Engineer: How does a nanobody grip a largely helical surface where hydrophobic side chains lie among acids and bases? The target is a bacterial peptidase M48 domain-containing protein.

Target: MFFKKRSPLEIKRQFRLDFFKNSLHDWILKDPCIKYSFDVFFNSFNRELFEFFTQDKKLMMVPSRGKYACAIPHTGRYHLVLIYPDLLGLLKSKHFRQGLSILAHEVGHIFLGHSDRKIDPIDAQYEADYFSYLLGYGEELTFFLKNREDVPECSKRLDKILKITTKEGPR

Starting binder: QVQLVESGGGLVQAGDSLRLSCAASGRGFSFYDMGWFRQAPGKERERVASISSRGGRSDYADSVKGRFTISRDNAKRTLYLQMNTLKPEDTAVYYCAALVPLRAKYWGQGTQVTVSS

The predicted pose of the binder on its target:
Amino acid sequence: MFFKKRSPLEIKRQFRLDFFKNSLHDWILKDPCIKYSFDVFFNSFNRELFEFFTQDKKLMMVPSRGKYACAIPHTGRYHLVLIYPDLLGLLKSKHFRQGLSILAHEVGHIFLGHSDRKIDPIDAQYEADYFSYLLGYGEELTFFLKNREDVPECSKRLDKILKITTKEGPR
Amino acid sequence: QVQLVESGGGLVQAGDSLRLSCAASGRGFSFYDMGWFRQAPGKERERVASISSRGGRSDYADSVKGRFTISRDNAKRTLYLQMNTLKPEDTAVYYCAALVPLRAKYWGQGTQVTVSS
């Protein structure tokens, strides 16, 4: 018996089964608000993103200490995203989509391979922001950046995402 | 780390049609806006057309509006340029580019299009 190329729905279902059956993600299942946030998050993934996290290294979400989140690709058979208490707070709240915009930005760094190649650091930030926009978190990312406009990098990132929003509409 | 390879160029006569393809390898094709650019001998490279990452929005240089159509197939990781009613002034090397964001960053090697009168 041989399986042909999986449908988009089947690939999504298999990714989600594998992700939530991993005991290292039990902390997500313990909090219904966190679980809901991850359900929304994975609903925003496309086929290419699901294939990326099933063909070689899997996605792992790890609670830790720090500021918002940090991507750590190529850790054994995983790509790690460290999730810190402030981001966890957002994911539990009515502002969970702002948290998802940050999480999407970090997944963008992994998927687009920013640690695997030479790229100007500010360009890597623009690419990860655009990735978050394309997953549907452009408005939430814009809000996050506006609140940090006094940071020069965030001001540059804000300018770029606003130009994209003007040309392609809100996401 | 998207890599782009153009094909479909050649020698044609004025009034002919030609379809260029751009095959993408590596990651991220479905997340980039894409564009076609061209450079004629002795001239600066110019944007011909661009298309959004999901294909819902296209933009064209005035000189090609109504004659050229940009399209993409994200499942096949391929960008296309359908060029109709070709003119000798369309003669150029045509380049495929991934836009990050709003500027061309990742380029192919180019494919020659020559339109004889």

Analyst: Every structure and outcome here is computed, and none is confirmed by experiment. Numbering runs sequentially along each chain, without an antibody scheme. Each mutant is compared with the template, the best design so far.

Engineer: Does threonine in place of Ser52, with proline in place of Ala104, improve binding?

Analyst: Yes, predicted binding improves, and both enter the template. Ser52 has no steady contact, whereas Thr52 in CDR2 rests against target Arg171 and hydrogen-bonds to its backbone. Position 104 makes no lasting contact either way, though proline might stiffen CDR3, so either substitution could contribute.

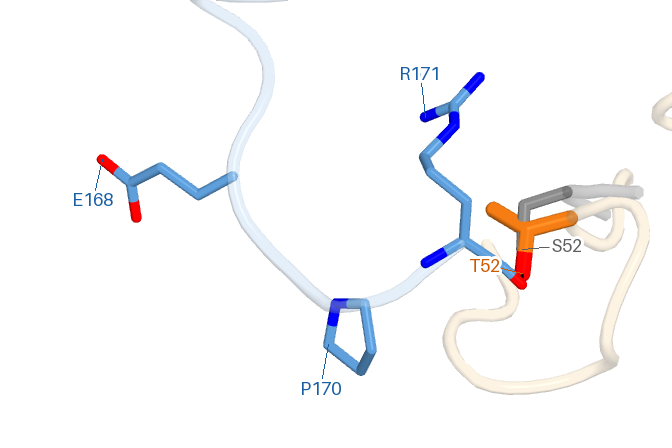
Threonine (orange) in place of Ser52 (gray), with target Glu168, Pro170 and Arg171 (blue). In every panel, a dashed line is a polar contact in that particular model; a bond that most other predictions lack is treated as absent in the text.

Engineer: Rate aspartate in place of Arg27 with asparagine in place of Arg54.

Analyst: Very harmful, the prediction suggests. Arg27 in CDR1 lies against target Phe52 and Phe111 and pairs with Asp116, while Arg54 engages target Leu134 and Arg171. The mutant has no reliable placement, so repulsion from Asp116 is only an inference.

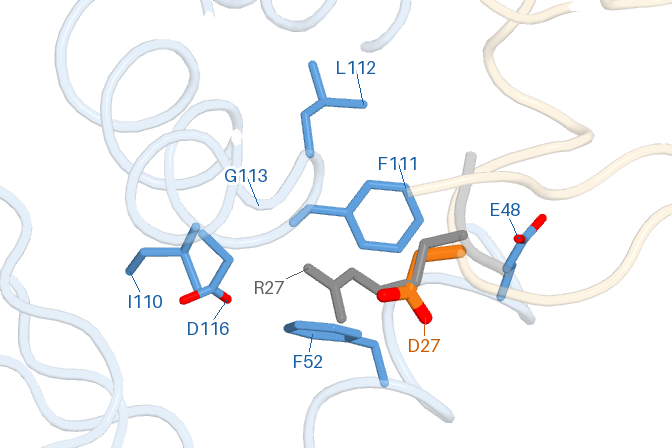
Aspartate in place of Arg27, with target Phe52, Phe111 and Asp116.

Engineer: Does glutamate in place of Arg27, with leucine in place of Ser53, leave binding intact?

Analyst: No, it severely impairs predicted binding. The complex is too uncertain to describe. An acid may again be unwelcome near target Asp116, or leucine may crowd target Leu134, which Ser53 touches.

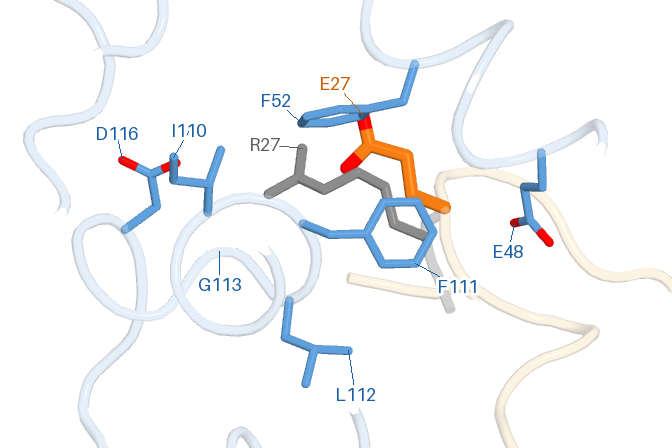
Glutamate in place of Arg27, with target Phe52, Phe111 and Asp116.

Engineer: What does lysine in place of Arg54 do?

Analyst: Nothing notable; predicted binding holds steady, and the template stays. Lysine loses the hydrogen bond to target Leu134's backbone but keeps the packing and backbone bond with Arg171, so arginine's guanidinium group seems dispensable.

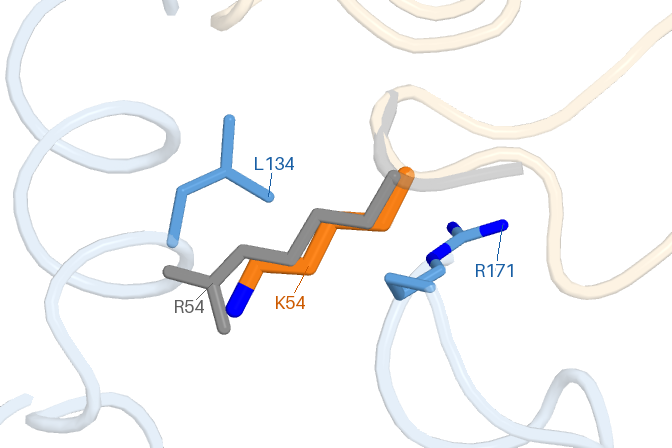
Lysine in place of Arg54, with target Leu134 and Arg171.

Engineer: Predict the outcome of leucine in place of Val100 with alanine in place of Pro101.

Analyst: Complex formation is predicted to be disfavoured. Leu100 keeps target Glu127 and adds Tyr130, but Ala101 retains only Ile164 of proline's partners, Tyr130, Lys160 and Ile164. Binder Leu102 also loses packing, suggesting that the pair unsettles CDR3.

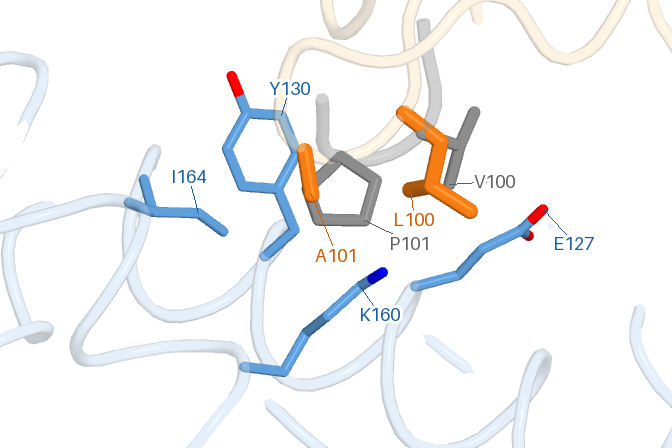
Leucine and alanine in place of Val100 and Pro101, with target Glu127, Tyr130 and Ile164.

Engineer: Does serine in place of Lys105 improve binding?

Analyst: No, it makes predicted binding far worse. This CDR3 lysine forms a salt bridge with target Asp123, while short, neutral serine finds no stable partner. A bridge from binder Arg77 to target Glu51 also disappears. Reach and positive charge probably both matter here.

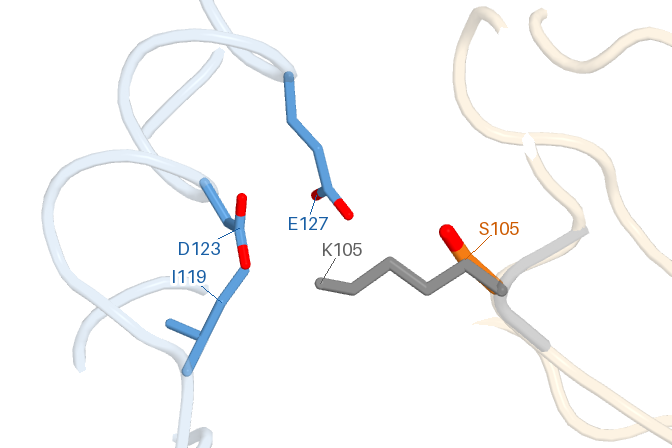
Serine in place of Lys105, with target Ile119, Asp123 and Glu127.

Engineer: Rate methionine in place of Gly28 with phenylalanine in place of Pro101.

Analyst: Harmful, most likely, as modelled. Phe101 touches more of the target, adding Tyr126, Asp129 and Ile161. However, Met28 trades glycine's backbone hydrogen bond to target Glu48 for contact with Leu112, and binder Arg27 and Ser30 lose polar contacts. Added bulk may displace CDR1.

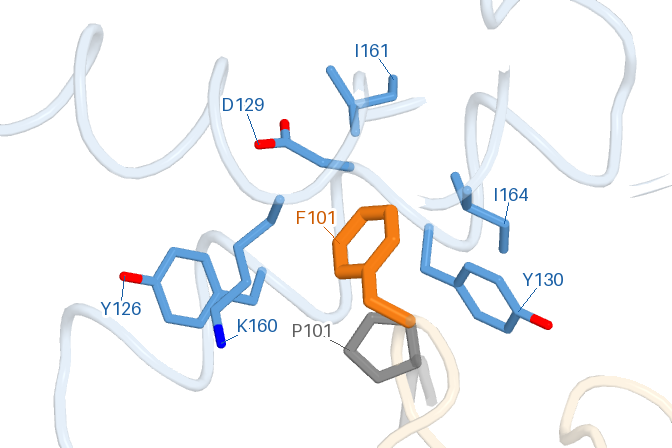
Phenylalanine in place of Pro101, with target Tyr126, Tyr130 and Ile161.

Engineer: Does lysine in place of Arg27, with alanine in place of Thr52, leave binding intact?

Analyst: No, predicted binding falls sharply. Lys27 still lies against target Phe52 and Phe111 but misses the Asp116 salt bridge despite its charge. Ala52 gives up threonine's hold on target Arg171. Either loss could be responsible.

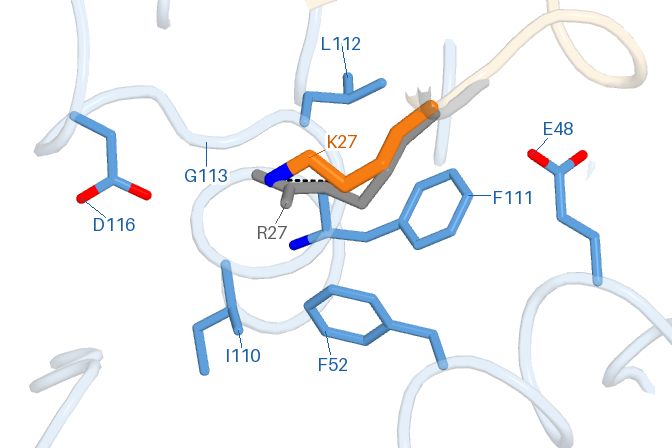
Lysine in place of Arg27, with target Phe52, Phe111 and Asp116.

Engineer: What does tyrosine in place of Phe29, with isoleucine in place of Leu102, do?

Analyst: It weakens predicted binding. Either ring at 29 only grazes target Glu48. Leu102 lies along target Lys163, Ile164 and Lys167, whereas isoleucine just brushes Ile164. Branching nearer the backbone may fit poorly, though that substitution is not isolated.

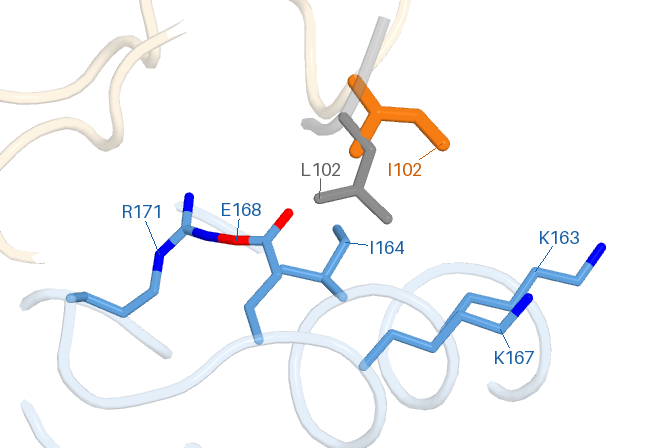
Isoleucine in place of Leu102, with target Lys163, Ile164 and Lys167.

Engineer: Predict the outcome of aspartate in place of Leu102.

Analyst: Complex formation is predicted to be strongly favoured, and Asp102 joins the template. Leucine's packing gives way to salt bridges with target Lys160 and Lys163, so this lysine-rich patch apparently prefers a complementary charge. Binder Tyr32 and Asp33 also gain contacts with target Glu127 and Tyr130, respectively.

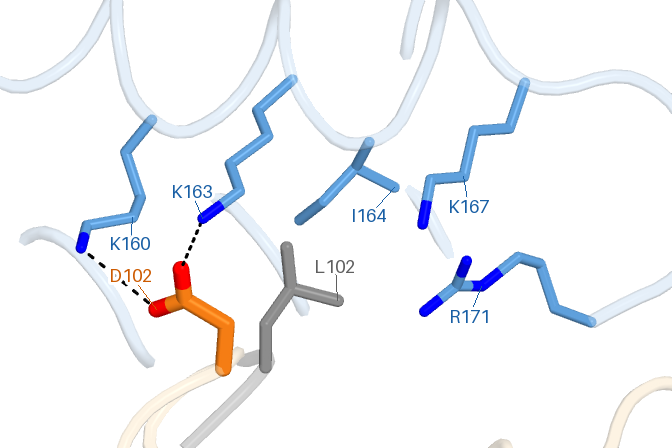
Aspartate in place of Leu102, with target Lys160, Lys163 and Ile164.

Engineer: Does alanine in place of Ser53, with lysine in place of Arg54, improve binding?

Analyst: Yes, by prediction, and both are carried forward. Ala53 keeps serine's contact with target Leu134 and adds a backbone hydrogen bond with Arg171. Lys54 retains arginine's contacts and also leans on Leu134. Lysine alone is neutral on an earlier template, so the gain may need alanine or the combination.

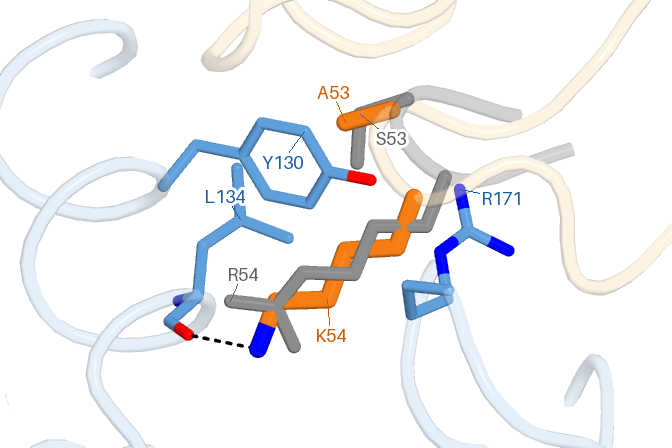
Alanine and lysine in place of Ser53 and Arg54, with target Leu134 and Arg171.

Engineer: Rate alanine in place of both Ser30 and Pro101.

Analyst: Neutral is the expectation, so the template stands. Ala30 loses serine's hydrogen bonds to target Asn46 and Glu48. Ala101 keeps target Lys160 but exchanges Tyr130 and Ile164 for Tyr126. A new salt bridge from binder Arg103 to target Asp123 may compensate.

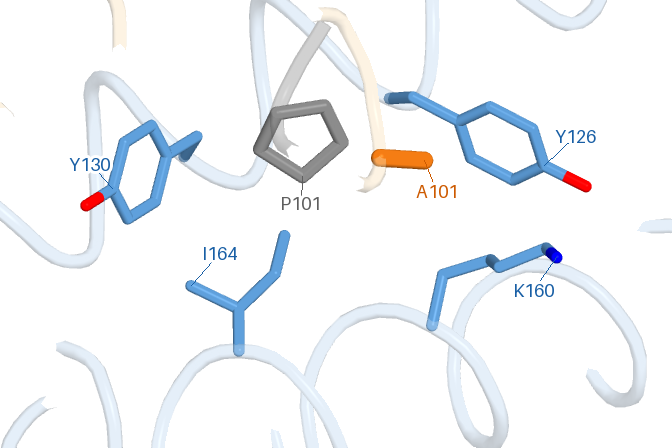
Alanine in place of Pro101, with target Tyr126, Tyr130 and Lys160.

Engineer: Does glutamine in place of Ser30, with phenylalanine in place of Asp33, leave binding intact?

Analyst: No, it greatly impairs modelled binding. Gln30 bonds to target Glu48 but no longer to Asn46. Phe33 packs more widely, yet forfeits aspartate's hydrogen bond to target Tyr130 and salt bridge with Arg171. Binder Phe31 and Tyr32 lose some packing, hinting that CDR1 is crowded.

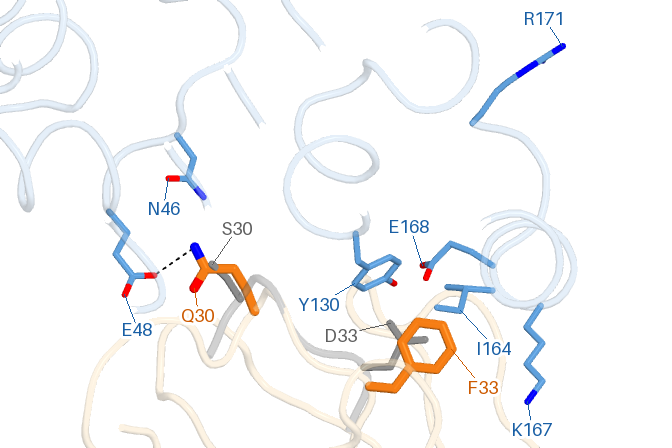
Glutamine and phenylalanine in place of Ser30 and Asp33, with target Glu48, Tyr130 and Arg171.

Engineer: What does tyrosine in place of Gly28, with leucine in place of Asp102, do?

Analyst: It weakens predicted binding greatly. Leu102 swaps the salt bridge with target Lys160 for packing. Tyr28, like methionine, reaches target Leu112 and loses the Glu48 bond, while binder Arg27 again parts from target Asp116. Both substitutions plausibly hurt.

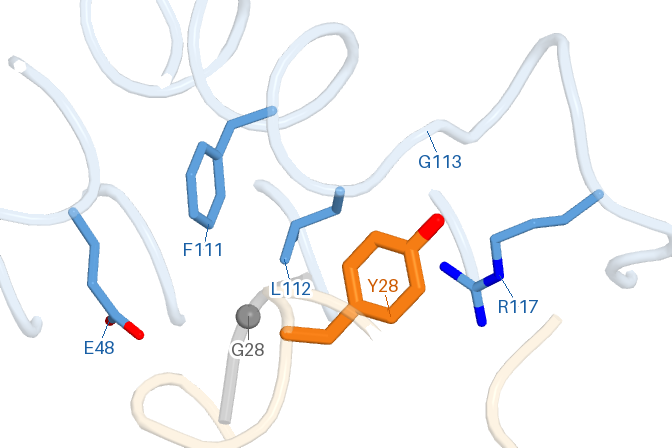
Tyrosine in place of Gly28, with target Glu48 and Leu112.

Engineer: Predict the outcome of asparagine in place of Thr52.

Analyst: It is predicted to leave complex formation essentially unaffected, and threonine stays. Asparagine moves the hydrogen bonding and packing from target Arg171 to Glu168. That apparently offsets the bonds that binder Asp33 and Lys54 also lose with Arg171.

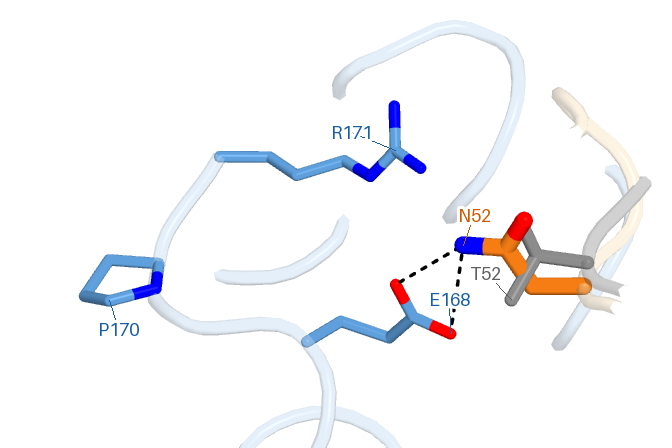
Asparagine in place of Thr52, with target Glu168 and Arg171.

Engineer: Does valine in place of Ala53, with leucine in place of Asp102, improve binding?

Analyst: No, computed binding is far worse. Val53 keeps alanine's contacts, although binder Lys54 lets go of target Leu134. Leu102 regains its packing but cannot pair with target Lys160, probably a major cost given the earlier single substitution there.

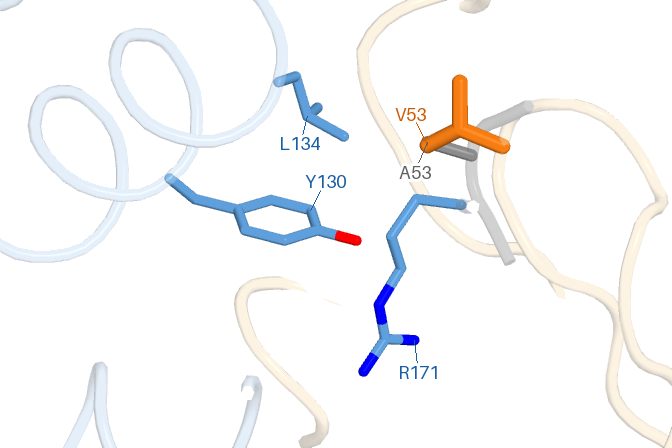
Valine in place of Ala53, with target Tyr130, Leu134 and Arg171.

Engineer: Which design is best overall?

Analyst: The template carrying Thr52, Ala53, Lys54, Asp102 and Pro104. It is predicted to bind far better than the start, with a confidently modelled interface.

Final binder: QVQLVESGGGLVQAGDSLRLSCAASGRGFSFYDMGWFRQAPGKERERVASITAKGGRSDYADSVKGRFTISRDNAKRTLYLQMNTLKPEDTAVYYCAALVPDRPKYWGQGTQVTVSS

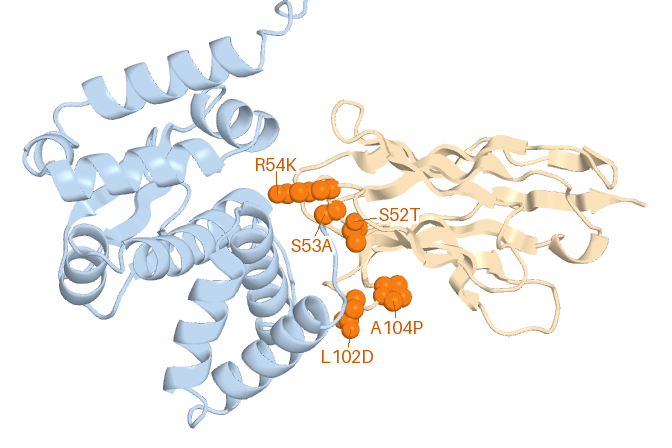
The final complex, with the target pale blue, the binder pale orange and substituted side chains as orange spheres.

Engineer: What does this target want from a binder?

Analyst: The predictions favour matched charges in CDR3: aspartate at 102 facing target Lys160, and lysine at 105 facing target Asp123. In CDR1, on evidence from paired substitutions, they favour arginine at 27, glycine at 28 and aspartate at 33. Binder Phe31, never varied, covers the target's hydrophobic patch around Phe111 and Phe131. In CDR2 they favour threonine or asparagine at 52 for hydrogen bonding, followed by a small alanine and a lysine.

They disfavour leucine at 102 and serine at 105, along with mutants carrying acids at 27 or bulk at 28 or 33. Extra packing here seldom appears to repay a lost salt bridge.